# Nanobody Variants Against a Cyanophyceae Methyltransferase-Domain Protein

The target is a methylated-DNA-[protein]-cysteine S-methyltransferase DNA binding domain-containing protein from Cyanophyceae.

Target sequence: MAKSAAFARIKSQVLTLTYSIPVGRVSTYRSLGEHLDVMPRHVAYILTTLKEEEKADLPWYRVVSDNGAVSAPNPVKAKAQMELLAAEGVAIGPQKTILNFAAIFVAAPDLASGIPPQKRSHPAPELSD

Starting nanobody, numbered sequentially along the chain: QVQLQESGGGLVQAGGSLRLSCAGSGRIFPGSFLAWFRQAPGKEREFVSSILKSGFEPVYRDSVKGRFTIARDNAANAVYLQMNSLKPEDTAVYYCAALSLALAKAYWGQGTQVTVSS

A model of the two together, with the target as the first chain:
Amino acid sequence: MAKSAAFARIKSQVLTLTYSIPVGRVSTYRSLGEHLDVMPRHVAYILTTLKEEEKADLPWYRVVSDNGAVSAPNPVKAKAQMELLAAEGVAIGPQKTILNFAAIFVAAPDLASGIPPQKRSHPAPELSD
Amino acid sequence: QVQLQESGGGLVQAGGSLRLSCAGSGRIFPGSFLAWFRQAPGKEREFVSSILKSGFEPVYRDSVKGRFTIARDNAANAVYLQMNSLKPEDTAVYYCAALSLALAKAYWGQGTQVTVSS
């Protein structure tokens, strides 16, 4: 069963933004959400429900919670995310928080994604499960 | 099944060299980031080096840059770590890892001991 057309468009934009995050850098669900005019939890939903083939070339692990927290509710995915970040040279502290977050954070408007900030003139996306 | 097995560890004097090898099985190597981590007694496991899927440039922790070199051979399902100018602080169990983006999972070898005496 396919999601709505609005959901499919928002998902495509989330993936494009995520792909544009450089190696060793991170962004946040909030920054992506604000750029796309959607709630941060909707960005998280999209990134945490990807199929295996969708994740294979996508740096989903480079999107974290506010202030660099790796706070995914699934402990297995949270551990994998921290390990993938470490492999890019990102230092994670004992509280599952990126130690130099301010230095490696890239806000969504600063990503070389080709996606402009979204405006209120577009219909709000409808998400369904 | 993904299986990783390290070899090449041992005892070496400071300033010496060792070459670690990691043999893998399955289709893990082309679709994964390959990495070396290490763990000294009483310390947390720490990142040493990786080869990322989307780039040809390896990543190294700062303390090993210029001394360690990572390489991979996808045809042989192998990854290597050449360690030169070894120091006592390099003493640790070294683990090979395959980091699968698709499965959101890390696969680990059993580890190989490297001991650098002064």

Every structure and binding effect described here is predicted by computation rather than measured.

## 1. S50A+L103M+A106K

The modeled complex suggests that S50A+L103M+A106K greatly loosens binding relative to the starting design, which remains the running best. Originally, binder S50 in CDR2 hydrogen-bonds to the backbone of target A87, while L103 and A106 in CDR3 rest on target E52 and graze target E83, respectively. The mutant cannot be placed reliably. Losing the serine hydroxyl is one plausible cost, although the three changes cannot be separated.

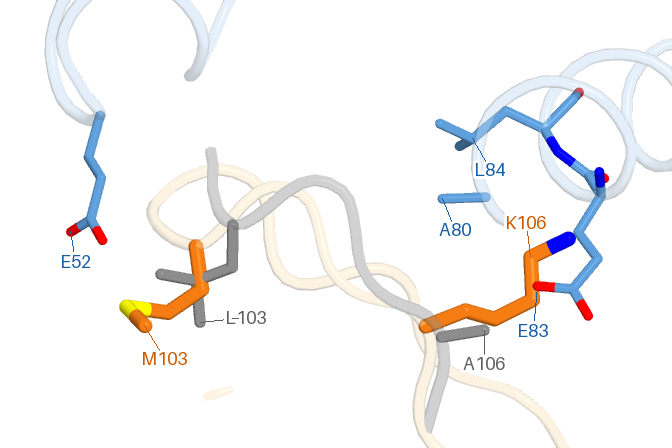
A106K and L103M are overlaid on the earlier pose near target E52 and E83, with old side chains gray, new ones orange and target residues blue. The close-ups each come from a single predicted structure, whose polar contacts are dashed; the discussion ignores those that don't recur across predictions.

## 2. L52F+A104E

As a variant of the running best, L52F+A104E is predicted to be a much weaker binder. Binder L52 lies against target V23 and E88, and binder A104 against target W60 and K77. Both replacements add bulk, and glutamate also adds charge, but without a dependable model of the complex neither can be singled out.

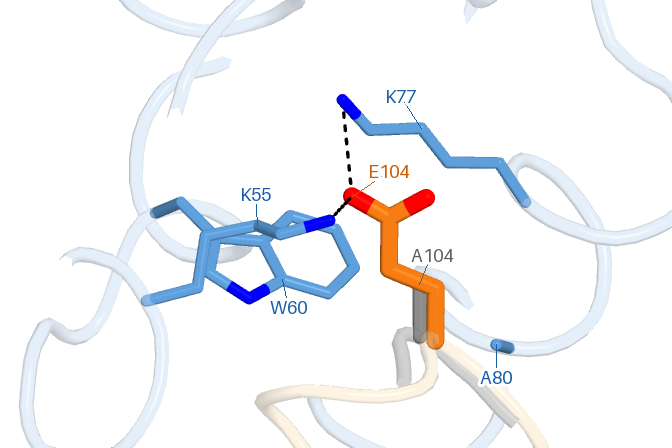
A104E is shown with target K55, W60, K77 and A80.

## 3. L52I+L101D+A102L

It would seem that L52I+L101D+A102L leaves predicted affinity far lower. In the running best, binder L101 contacts target A56 and Y61, and the backbones of L101 and A102 hydrogen-bond to target W60 and K55, respectively. The mutant has no well-defined binding mode. Aspartate may be costly to bury beside an aromatic ring, although the larger residue at 102 and the altered branching at 52 could also contribute.

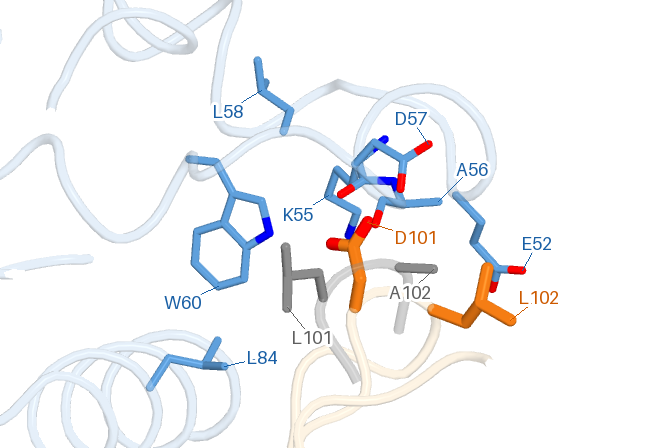
L101D and A102L are overlaid on the earlier pose near target K55, A56 and W60.

## 4. F33Q+K53H+L99Y

In prediction, the F33Q+K53H+L99Y mutant looks like a large step backward. The changes affect three contacts: binder F33 with target Y61, binder L99 with target L84, and the salt bridge from binder K53 to target D57. No trustworthy pose emerges. Glutamine offers less nonpolar surface, a mostly neutral histidine pairs poorly with aspartate, and tyrosine needs more room, so any of them could be responsible.

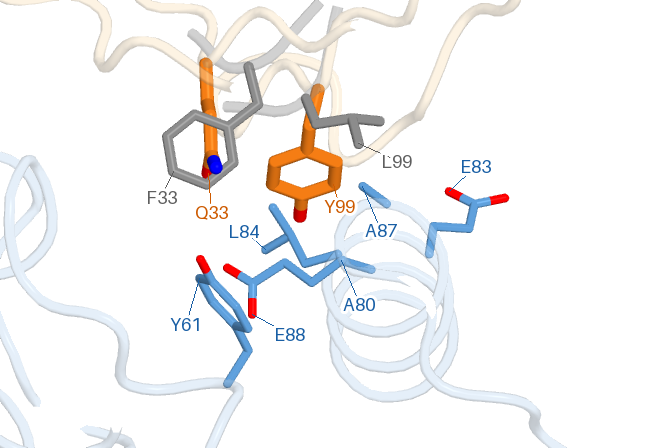
L99Y and F33Q are shown with target Y61, E83, L84 and A87.

## 5. I28M+S32N+L101I

With I28M+S32N+L101I, the binder is expected to bind more tightly, and this mutant becomes the running best. Binder I101 keeps the backbone hydrogen bond to target W60 and the contact with Y61, but now packs against W60 instead of A56. In CDR1, N32 newly brushes target A56 and D57, while position 28 still makes no lasting contact. Binder A102 loses its packing with target E52 and A56. Isoleucine may fit the aromatic patch better, though its effect is not isolated.

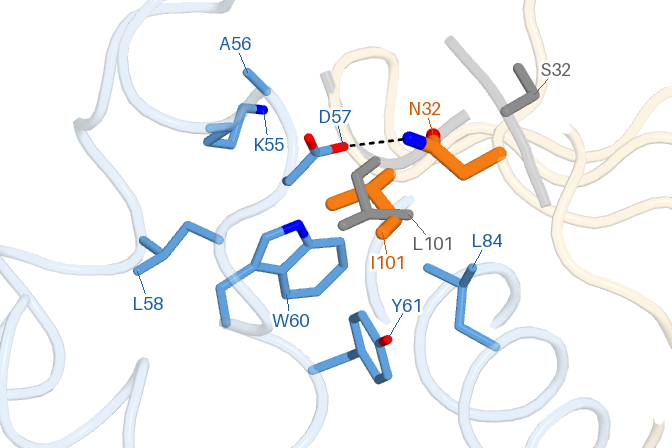
L101I and S32N are shown with target A56, D57, W60 and Y61.

## 6. L99I+S100A

Modeling suggests that L99I+S100A sharply loosens binding relative to the new running best. There, binder L99 sits against target E83 and L84, and binder S100 only skims L84. Although both changes are conservative, the mutant's position on the target is uncertain. The loop may depend on the shape of leucine, the serine hydroxyl, or both.

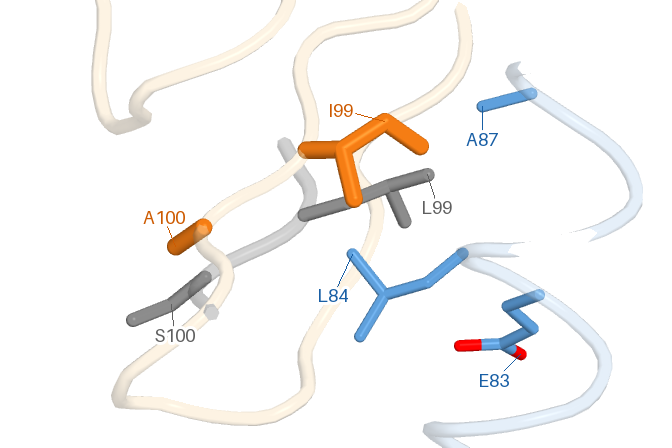
L99I and S100A are shown with target E83, L84 and A87.

## 7. F33M+I101V

As a variant of the running best, F33M+I101V is computed to be a weaker binder. Binder F33 now spans target L84, A87 and E88, whereas methionine reaches only L84. Binder V101 preserves the interactions with target W60 and Y61 and adds L84. The lost coverage of the phenyl ring is the more visible explanation, but a cost from valine is not excluded.

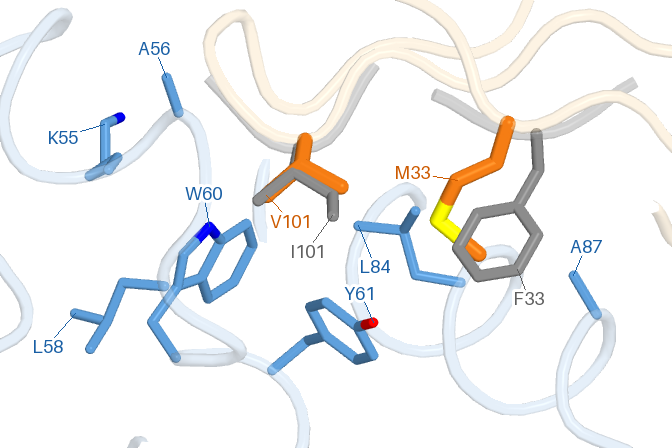
I101V and F33M are shown with target W60, Y61, L84 and A87.

## 8. N32I+A102Y+L103H

It would seem that N32I+A102Y+L103H leaves computed affinity much lower. Beforehand, binder N32 lightly touches the target, the A102 backbone bonds to target K55, and L103 leans on target E52. The new contacts cannot be assigned with confidence. As with leucine earlier, a large residue at 102 may crowd a close backbone approach, though two other changes accompany it.

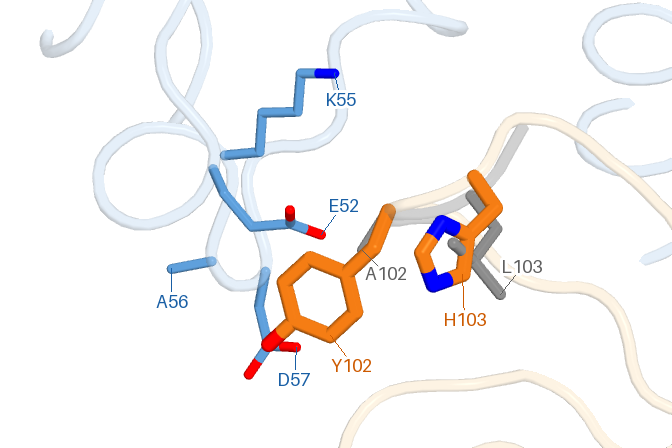
A102Y and L103H are shown with target E52, K55, A56 and D57.

## 9. G31Q+N32S+A104E

The G31Q+N32S+A104E mutant looks like a step backward in predicted binding. Binder A104 contacts only target W60, while glutamate keeps that contact and forms salt bridges with target K55 and K77. In CDR1, Q31 grazes target D57, and S32 loses the faint contacts of asparagine. These contacts do not explain the decline, and they show that added salt bridges need not improve a mutant as a whole.

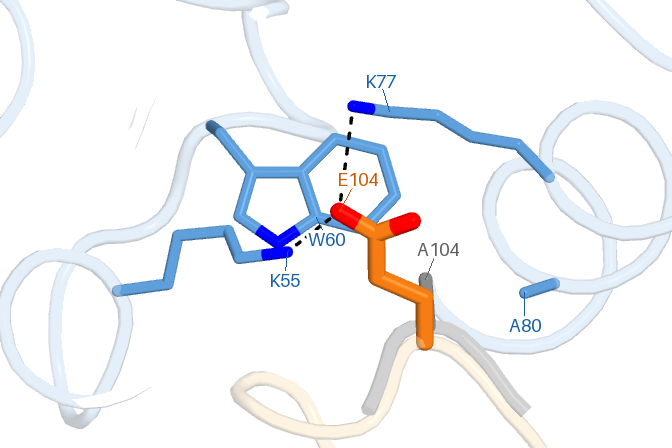
A104E is shown among target K55, W60, K77 and A80.

## 10. L99Y+I101V

With L99Y+I101V, the binder is expected to bind far less tightly. The running best sets L99 against target E83 and L84 and I101 against target W60 and Y61, but the mutant finds no convincing placement. Because mutant 7 retains a defined pose with V101, suspicion falls mainly on tyrosine, which may be too large for this spot on the target helix.

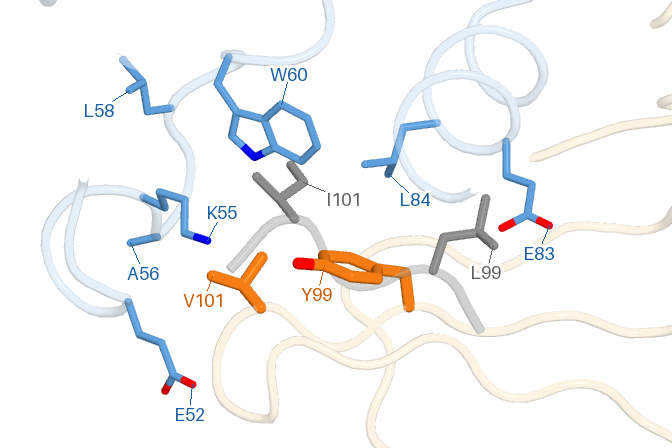
I101V and L99Y are overlaid on the earlier pose near target W60, E83 and L84.

## 11. N32Q+I101T+A106V

The modeled complex suggests that N32Q+I101T+A106V greatly loosens binding. Binder Q32 turns a light touch into a hydrogen bond with the backbone of target A56, and V106 meets target E83 more fully than alanine does. Binder T101 adds bonds to the backbone of target K55 and A56 and keeps its own backbone bond to W60, but packs against Y61 and L84 without W60. The contacts give no clear explanation; perhaps the new hydrogen bonds fail to repay the cost of stripping water from polar groups.

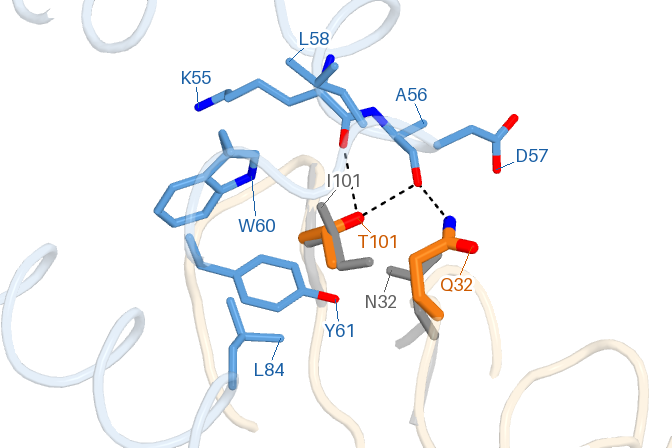
I101T and N32Q are shown with target K55, A56, W60 and Y61.

## 12. S50A+A102G

As a variant of the running best, S50A+A102G is predicted to be a far weaker binder. Binder A50 still touches target A87 but cannot hydrogen-bond to its backbone. Binder G102 loses the backbone bond to target K55, possibly through added flexibility, and framework W108 parts from target E83. The loss of two anchoring hydrogen bonds plausibly accounts for the result.

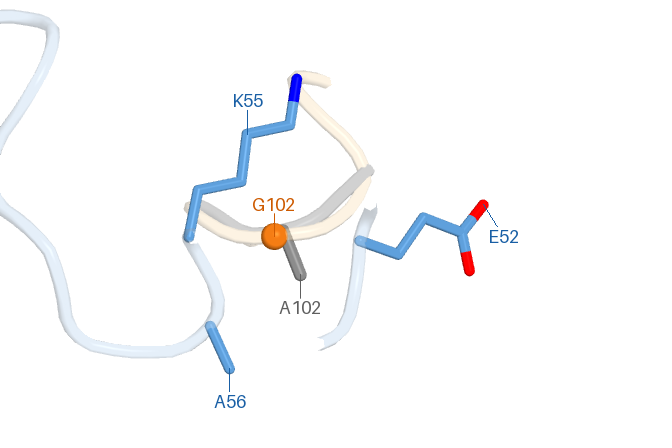
A102G is shown with target E52, K55 and A56.

## 13. L52F+G55D

It would seem that L52F+G55D leaves predicted affinity much higher, and both changes are carried forward. Binder L52 has no persistent target contact in the preceding running best, nor does G55, and the same holds for their replacements. Direct contacts therefore do not explain the gain, although an effect on the shape of CDR2 is conceivable. L52F also appears in the much weaker mutant 2, so its companions and background evidently matter.

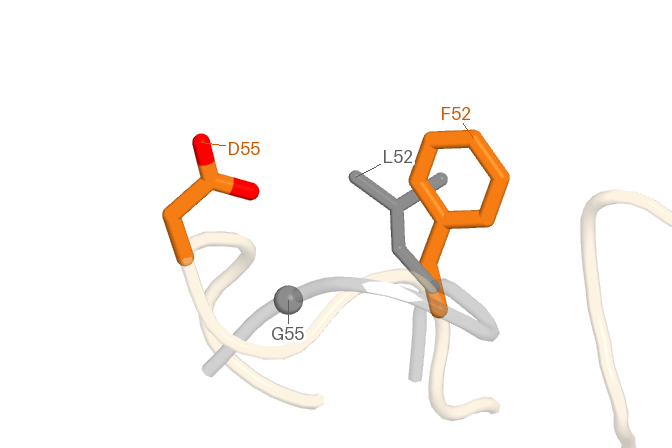
L52F and G55D are shown with no target residue close enough to draw.

## 14. F33V+K53Y+I101V

In prediction, the F33V+K53Y+I101V mutant looks like a major setback. Where binder F33 covers target L84, A87 and E88, valine scarcely reaches the first two. Binder Y53 gives up the marginal contact of lysine with target D57, while V101 preserves the interactions with target W60 and Y61, and F52 gains contact with target E88. Together with mutant 7, this suggests a need for a broad side chain at 33, although both mutants also carry I101V.

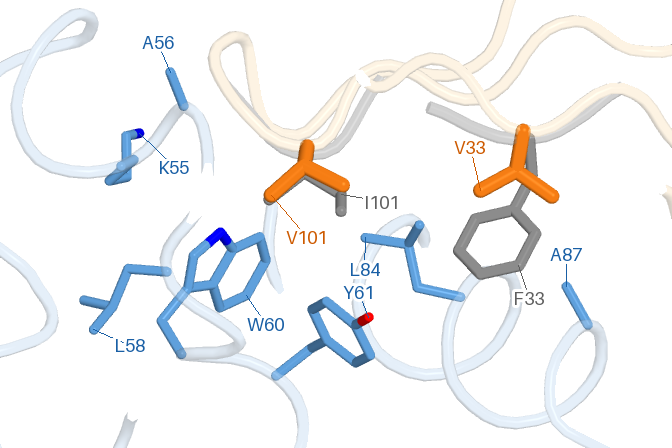
I101V and F33V are shown with target W60, Y61, L84 and A87.

## 15. S50R+V59I

With S50R+V59I, the binder is expected to bind much less tightly. Binder S50 and V59 ordinarily meet the adjacent target residues A87 and E88, but no reliable complex is obtained for the mutant. Arginine probably cannot fit where a short serine reaches the target backbone, and isoleucine may add to the crowding.

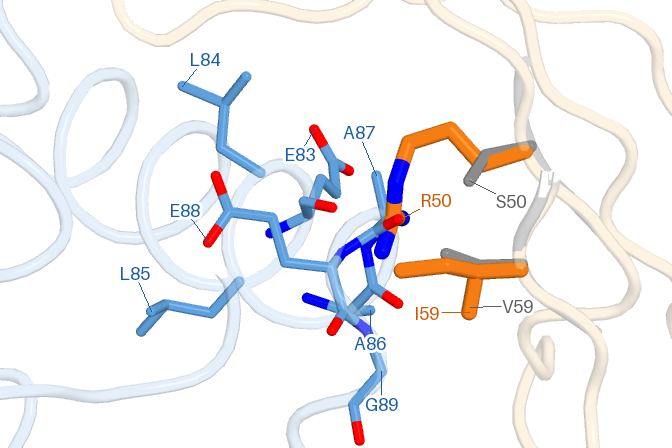
S50R and V59I are overlaid on the earlier pose near target A86, A87 and E88.

## 16. V59T+A102L+L103I

Modeling suggests that V59T+A102L+L103I severely loosens binding. The original binder residues engage target E88, K55 and E52, respectively, whereas the mutant's arrangement is unresolved. Threonine puts a hydroxyl into a packing contact, and isoleucine moves a branch closer to the loop backbone. Enlarging position 102 again coincides with a large loss, consistent with limited space there.

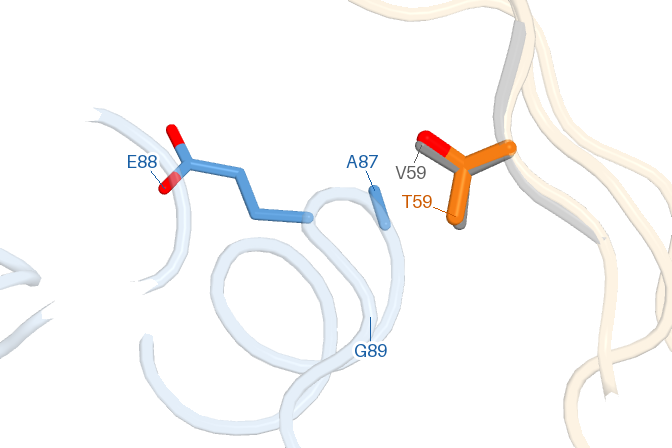
V59T is overlaid on the earlier pose near target A87, E88 and G89.

## 17. P30E+S54K+A104E

As a variant of the running best, P30E+S54K+A104E is predicted to be a stronger binder, and it takes over that role. Alanine at binder position 104 touches only target W60; glutamate also lies along target K55 and K77 and forms salt bridges with both. Binder positions 30 and 54 make no sustained contact before or after. Charge pairing is an attractive explanation, but A104E also occurs in the unfavorable mutants 2 and 9, the latter with the same bridges, so any benefit seems to depend on the surrounding sequence.

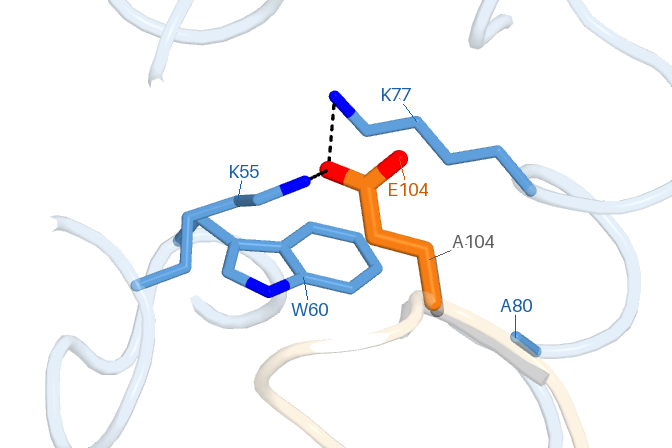
A104E is shown beside target K55, W60, K77 and A80.

## 18. F56L+L99D+K105R

The F56L+L99D+K105R mutant looks like a large step backward in computed binding. In the running best, binder F56 rests on target V23, L99 on target E83 and L84, and K105 just reaches target V76 and A80. The mutant yields no credible pose. Aspartate would put a negative charge beside a glutamate and a leucine, a likely penalty, and losing the ring at 56 may compound it.

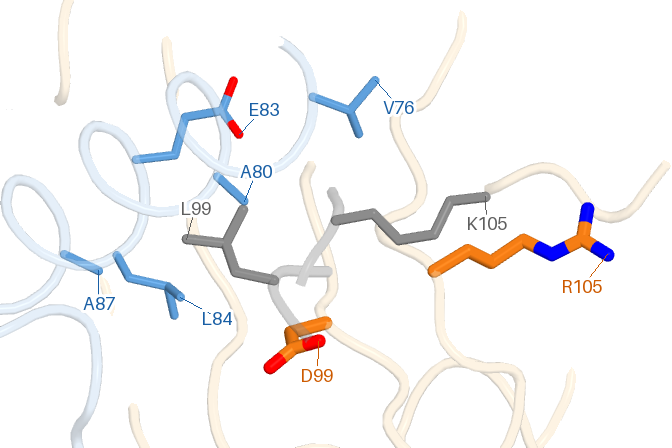
L99D and K105R are overlaid on the earlier pose near target V76, A80, E83 and L84.

## Discussion

The overall best design is mutant 17, which carries I28M+P30E+S32N+L52F+S54K+G55D+L101I+A104E. It is predicted to bind far better than the starting nanobody, and its interface is modeled with confidence.

Its sequence is: QVQLQESGGGLVQAGGSLRLSCAGSGRMFEGNFLAWFRQAPGKEREFVSSIFKKDFEPVYRDSVKGRFTIARDNAANAVYLQMNSLKPEDTAVYYCAALSIALEKAYWGQGTQVTVSS

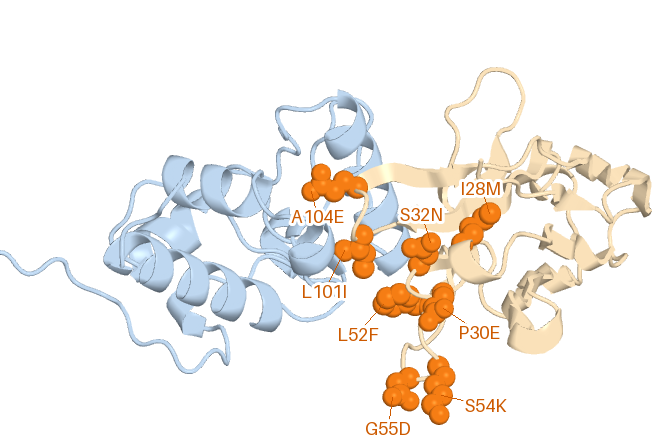
The whole final complex is shown with the target pale blue, the binder pale orange and side chains that differ from the start as orange spheres.

Because every mutant combines changes, preferences at single positions remain inferences. Against target residues E83 to E88, the predictions favor a largely nonpolar binder surface: a broad aromatic F33, leucine at 99 and valine at 59, supported by framework F37, F47 and W108. The small S50 supplies a hydroxyl for the backbone of target A87, and F56 covers target V23.

In CDR3, the predictions favor a hydrophobic isoleucine at 101 against target Y61 and L84, alanine at 102, and leucine at 103 against target E52, with the backbone hydrogen bonds to target W60 and K55 intact. In a suitable background, glutamate at 104 complements target K55 and K77. The binder pair F52 and D55 is also favored, for reasons the contacts do not reveal.

The predictions argue against smaller side chains at binder position 33, replacing S50 or L99, polar or charged residues at 101, and either bulk or glycine at 102. Overall, they favor preserving close nonpolar packing and the existing backbone hydrogen bonds over simply adding polar contacts.